User: The target is 4-hydroxybenzoyl-CoA thioesterase.
Target sequence: MNVTDGHGVVDDANPPFRFRLRTPIEIVDTDLGGIVYYGRYSVLADRGVVAYRRHLGIPALGVDGHYFVVRRMEVDYLSPARFEEAVDVWVRTPEIGRTSHVNEVAINDAETGQPRCRLRVVLVGVAGYEVSRPTRVPEDLAARLRAFEDGTGGG
Starting nanobody, numbered sequentially: QVQLQESGGGLVQAGGSLRLSCAASGTISEVYFDGWYRQAPGKQREWVAGIEKDGSTEYADFVKGRFTISRDNAKNTVFLQMNSLKPEDTAVYYCNRKEDDDFIDSAPWGKGTQVTVSS

Predicted complex (target, then binder):
Amino acid sequence: MNVTDGHGVVDDANPPFRFRLRTPIEIVDTDLGGIVYYGRYSVLADRGVVAYRRHLGIPALGVDGHYFVVRRMEVDYLSPARFEEAVDVWVRTPEIGRTSHVNEVAINDAETGQPRCRLRVVLVGVAGYEVSRPTRVPEDLAARLRAFEDGTGGG
Amino acid sequence: QVQLQESGGGLVQAGGSLRLSCAASGTISEVYFDGWYRQAPGKQREWVAGIEKDGSTEYADFVKGRFTISRDNAKNTVFLQMNSLKPEDTAVYYCNRKEDDDFIDSAPWGKGTQVTVSS
């Protein structure tokens, strides 16, 4: 089982996804009996999204004073992951709105591909810590996301 | 609740034009934002154009200069005039309406209207 140090890879084995991060399940991720605590799936997803952004050259703290905040997260818990297993965290951007974009995350067992969790994360651009009013997704950011997701050649 | 129905799609040759309509029905309420979105097979759904409460318009760079959004408040209808169409404009087009100052480009989405641009 090969695990990368917070760096993901382009992998076309799970369309429509093109990007995955392989990460081990650590003891801190688990509660009873070594099973991942449900709240930790959001943390696993975040690791994948950060790696995805890193791969695309998107700064974690925003671009030109433009921050992303999570406004909504939809989570489906499908099967449990356990301590010492690893998961693949697949990330893609299926939607790019005016002031928001969506990351879709699929967390699967790294060895078998068994689905563990599915997430849809709505990220809203904001101009600062005090401002709650959404701001437009920067065009250069939208273009990077679009170009990456369009690069599969077959859709 | 407002109900939206897209129409006006079809098959057109590159360089051609189409006008899409989005008819709103049901309870009339204050409109903060109307938007057009599109999704081609296997691609992300993406925002195309928007018109604000005050009539201000905004466009994604990939359609700027070719598409024009407009709204007829008397008919409760939003339009998207699409000129100089290209094969890459082929997609299902969706409209969406915000009745408050909400950031979310919302769901649920309707069936949309298919636009097919042949070369």

Expert: All structures and outcomes here are computed predictions, not laboratory measurements.

User: Binder F33 in CDR1 and D105 in CDR3 have no known contacts, since the starting pose is uncertain. Does F33Y/D105G weaken or strengthen the grip?

Expert: It weakens the predicted grip. The pose stays uncertain, so neither the added hydroxyl nor the lost charge can be blamed.

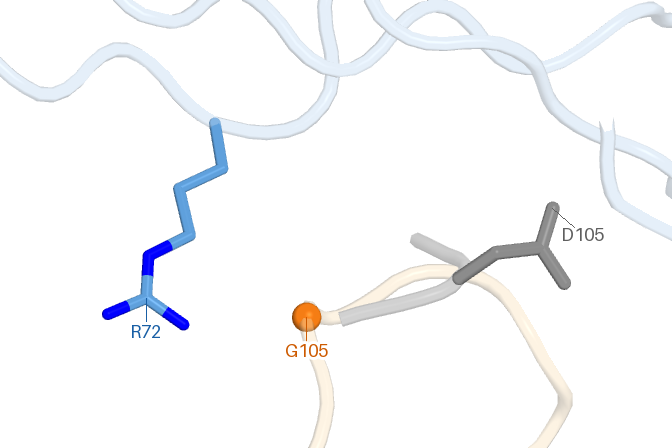
D105G near target R72, with the old binder overlaid on the new pose, old side chain gray, new orange and target blue. The close-ups each come from a single predicted structure, whose polar contacts are dashed; the description keeps to bonds found in a majority of the models.

User: E99 in CDR3 has no established partner either. Does E99D leave binding unchanged?

Expert: No, predicted binding goes down. There is no reliable pose to explain why.

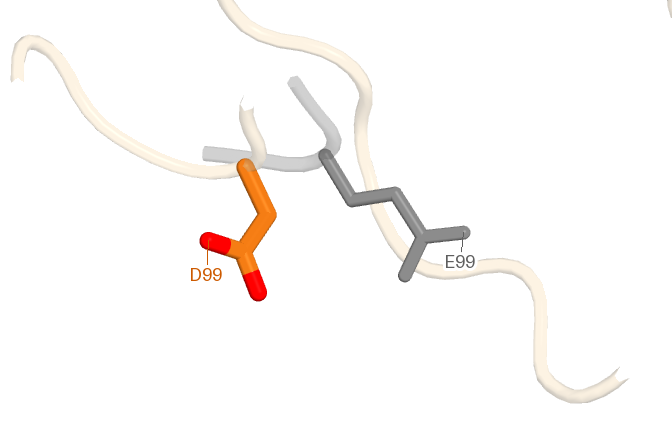
E99D, with no target residue close enough to draw.

User: Does D101E/D102Y, at two CDR3 positions with unknown contacts, give the target a stronger partner?

Expert: No, a weaker one is predicted. One acid lengthens and the other becomes aromatic, but the binder remains unplaced.

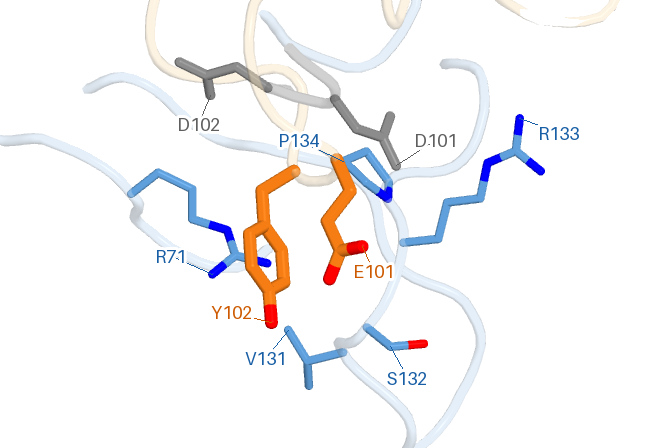
D101E/D102Y with target R71, V131, S132, R133 and P134.

User: K53 in CDR2 also lacks defined contacts. Does K53D weaken or strengthen the grip?

Expert: It weakens the modelled grip. Reversing this charge yields no dependable pose, so the starting design remains the running best.

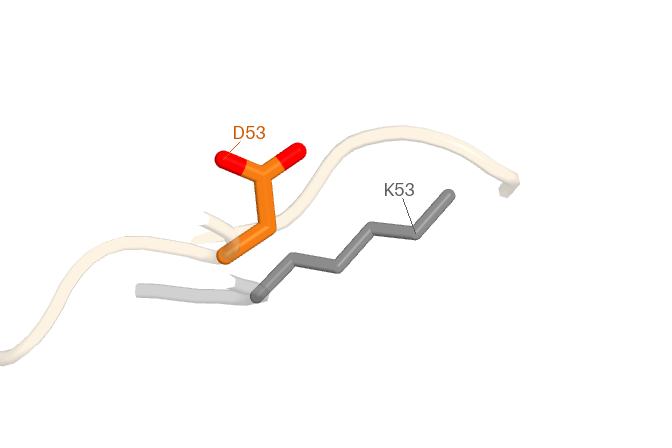
K53D, with no target residue in drawing range.

User: Its neighbor E52 is similarly unplaced. Does E52D leave binding unchanged?

Expert: No, predicted binding goes up, and this mutant becomes the running best. A pose emerges, although D52 makes no lasting target contact. The shorter acid may help indirectly by influencing the binder's loops.

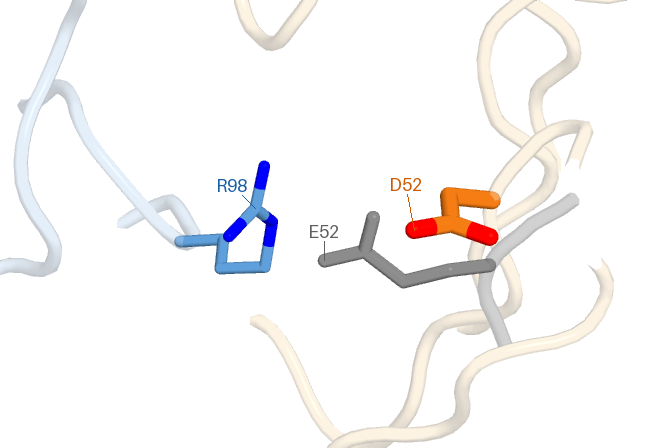
E52D with target R98.

User: In that pose, binder E99 has no steady partner. Does E99D now make a stronger binder?

Expert: No, a much weaker one is predicted. The pose becomes uncertain again, which direct contacts cannot explain.

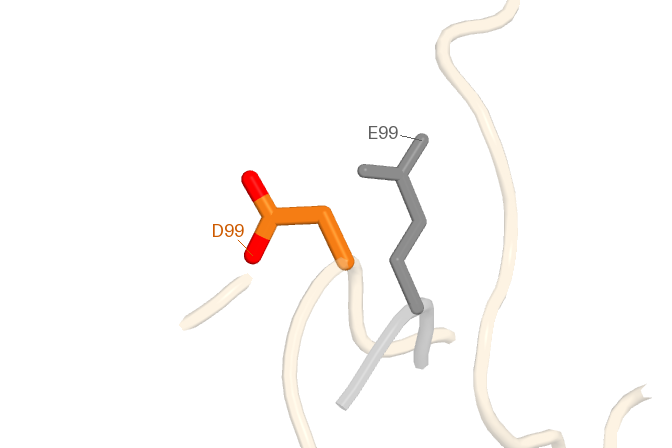
E99D, with no target residue near enough to show.

User: Binder D101 and D102 make no consistent contacts. Does D101G/D102Y weaken or strengthen the grip?

Expert: It greatly weakens the predicted grip, and the pose dissolves. Losing two acids may be costly beside an arginine-rich surface, but their effects cannot be separated.

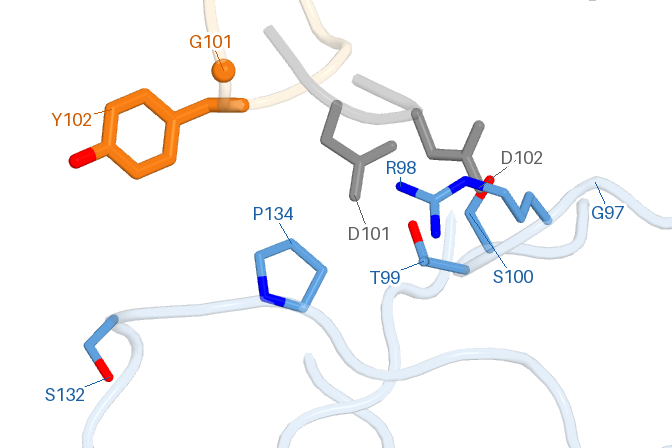
D101G/D102Y overlaid on the earlier pose, with target G97, R98, T99, S100, S132 and P134.

User: K98, at the base of CDR3, holds no target residue. Does K98L leave binding unchanged?

Expert: No, predicted binding drops sharply, leaving no reliable pose. The lysine may support the loop in a way leucine cannot.

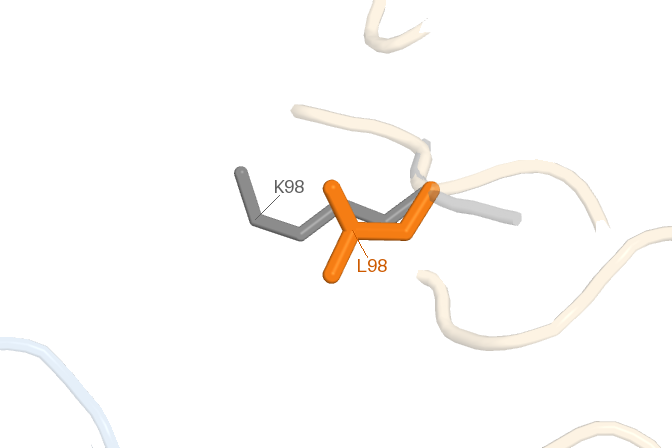
K98L overlaid on the earlier pose, with no target residue in range.

User: In CDR3, F103 rests against target R71, V124 and P134, and I104 against V122. Does F103W/I104G give a stronger partner?

Expert: Yes, a stronger one is predicted, and it becomes the running best. W103 keeps those contacts and adds target V126, while G104 only grazes T99, S100, V122 and V124. Binder D102 gains a salt bridge to target R98 and a backbone hydrogen bond to T99, and binder D105 pairs with R71. The larger ring probably covers the valines better while glycine lets the loop settle, though this mutant cannot divide the credit.

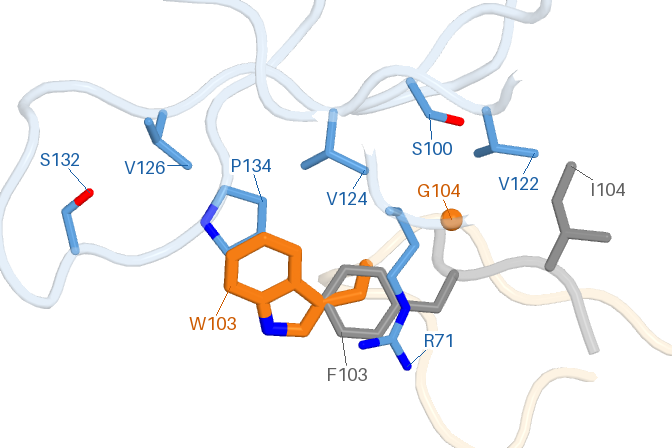
F103W/I104G with target R71, S100, V122, V124, V126, S132 and P134.

User: Binder D105 now pairs with target R71, while E99 still lacks a partner. Does E99D/D105Q weaken or strengthen the grip?

Expert: It greatly weakens the computed grip. Neither new residue holds the target, binder D102 loses its bond to T99, and W103 leaves V126. Neutral glutamine cannot replace the salt bridge, a plausible cause, although E99D may contribute.

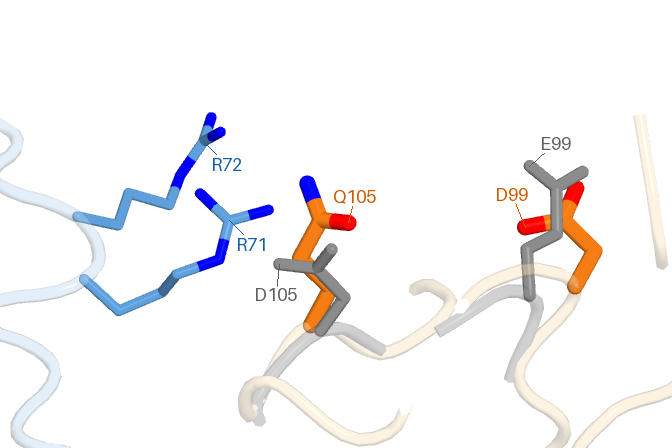
E99D/D105Q with target R71 and R72.

User: E58 in CDR2 forms salt bridges with target R98 and R136, and D100 in CDR3 brushes R71. Does E58D/D100N leave binding unchanged?

Expert: No, predicted binding goes down. D58 keeps both bridges and lies against R136, but N100 has no steady contact. Binder W103 gains a backbone hydrogen bond to R71, while D102 loses its R98 bridge and T99 bond, which may explain the decline.

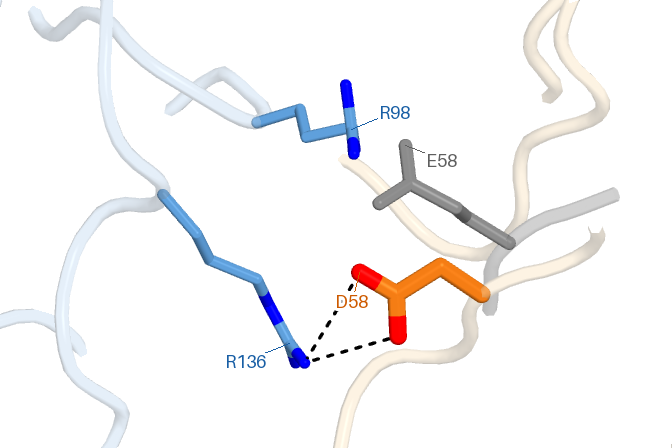
E58D with target R98 and R136.

User: Does E58D alone, at that same arginine pair, give a stronger partner?

Expert: No, a roughly equivalent one is predicted, so the running best stands. D58 bridges and nestles against both arginines, suggesting that either acid suits them. That points to D100N as the likelier problem in the double mutant.

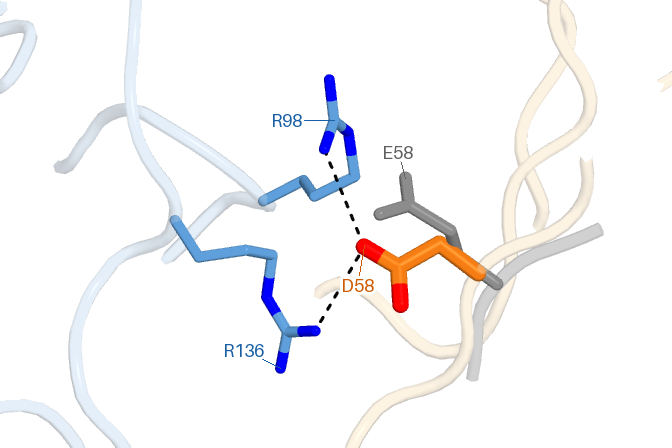
E58D alone with target R98 and R136.

User: Binder K98 still has no steady contact. With W103 and G104 present, does K98L weaken or strengthen the grip?

Expert: It greatly weakens the predicted grip, and the pose is lost again. The repeat supports an indirect structural role for this lysine.

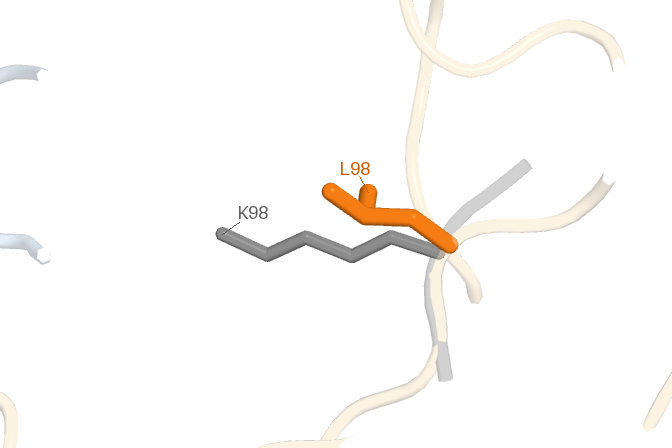
K98L laid onto the earlier pose, with no target residue nearby to draw.

User: Neither S29 in CDR1 nor E99 holds the target. Does S29E/E99D leave binding unchanged?

Expert: No, predicted binding goes up, making this the running best. Neither new residue makes a steady contact, but binder D102 now rests on target T99, and W103 reaches V131. Extra negative charge or a subtle loop adjustment could be responsible. E99D fared poorly in earlier settings, and S29E is untested alone, so the credit stays with the pair.

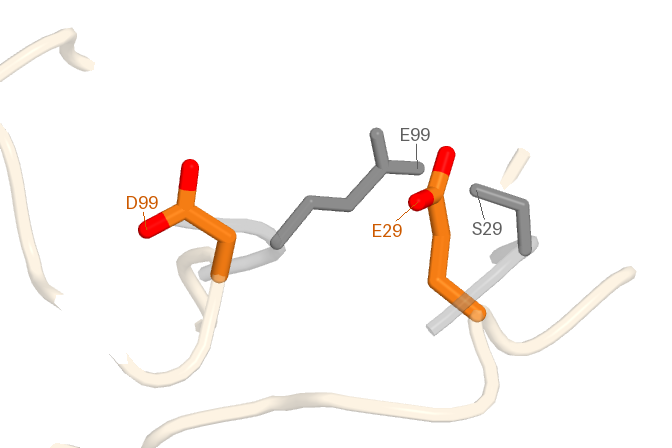
S29E/E99D, with the old binder overlaid on the new pose and no target residue in range.

User: Binder W103 lies against target R71, V124, V126, V131, R133 and P134. Does W103F give a stronger partner?

Expert: No, a far weaker one is predicted. F103 retains only V131, and binder D102 loses its bond to T99. The smaller ring apparently cannot span this patch of valines, proline and arginine stems, which isolates tryptophan's value here.

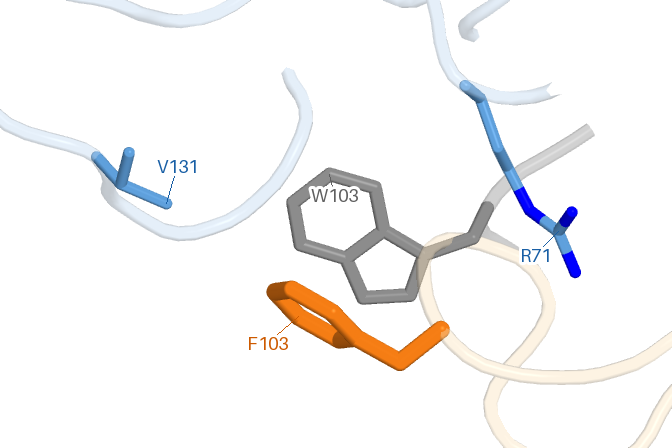
W103F with target R71 and V131, the old binder overlaid on the new pose.

User: Beside that tryptophan, D102 rests on target R98 and T99, with a salt bridge to one and a backbone hydrogen bond to the other. Does D102E/W103F weaken or strengthen the grip?

Expert: It greatly weakens the modelled grip. E102 touches only target P134, and F103 only R71 and P134. The longer acid does not rescue the smaller ring, but W103F is damaging alone, so the cost of D102E is unclear.

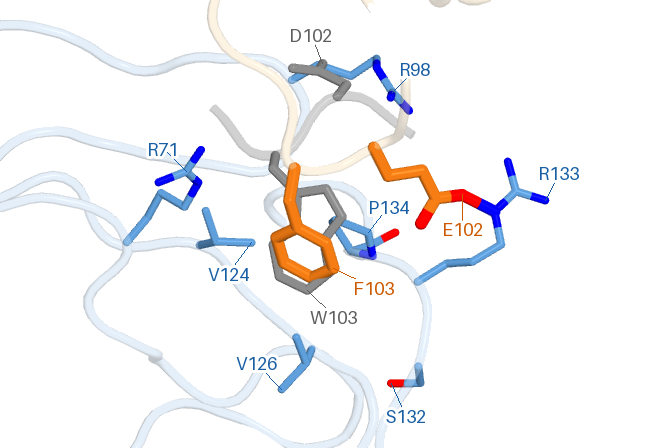
D102E/W103F with target R71, R98, V124, V126, S132, R133 and P134.

User: Binder G104 skims target T99, S100, V122 and V124. Does G104N leave binding unchanged?

Expert: No, predicted binding goes down. The pose shifts, and N104 finds no steady partner. Binder D101 gains a bridge to target R71 and D102 a hydrogen bond to the T99 backbone, but D102 loses its R98 bridge and W103 leaves V124 and V126. Glycine's small size or flexibility probably helps seat its neighbors.

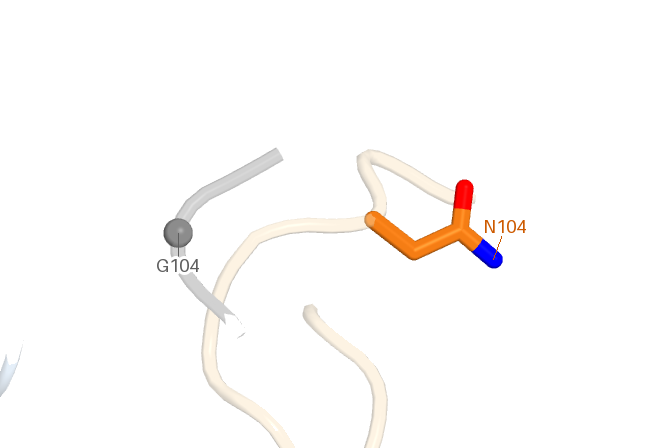
G104N, with the old binder overlaid on the new pose and no target residue close enough to draw.

User: Which design is best overall?

Expert: The one carrying S29E/E52D/E99D/F103W/I104G, which has a confidently modelled interface and is predicted to bind far better than the start.
Its sequence: QVQLQESGGGLVQAGGSLRLSCAASGTIEEVYFDGWYRQAPGKQREWVAGIDKDGSTEYADFVKGRFTISRDNAKNTVFLQMNSLKPEDTAVYYCNRKDDDDWGDSAPWGKGTQVTVSS

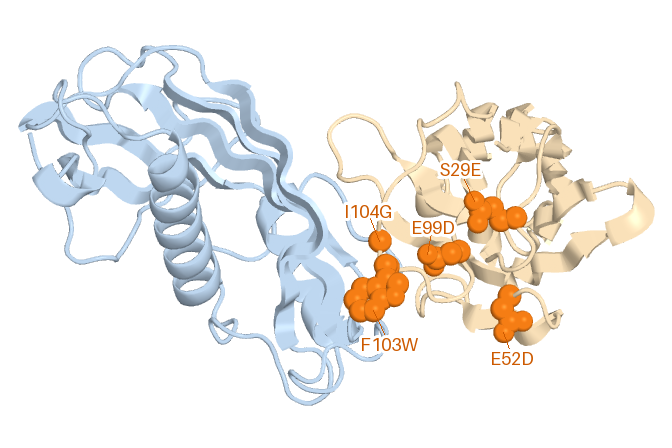
The whole final complex, with the target pale blue, the binder pale orange and side chains that differ from the start as orange spheres.

User: What does this target want from a binder?

Expert: The predictions favor a large aromatic side chain flanked by acids. Binder W103 covers target strand residues R71, V124 and V126 and loop residues V131, R133 and P134, with glycine favored at binder position 104. Binder D102 and E58 pair with target R98, and D105 with R71; aspartate also serves at 58.

The framework carries contacts too, though no mutant tests them. Binder R45 and W47 form backbone hydrogen bonds along the target's P94–I96 loop, while K43 and E46 form salt bridges with target D150 and R146.

The predictions also favor keeping binder D52, K98 and the E29/D99 pair, despite their lack of steady contacts. They argue against shrinking W103, putting asparagine at 104 or leucine at 98, and, less certainly, neutralizing the CDR3 acids.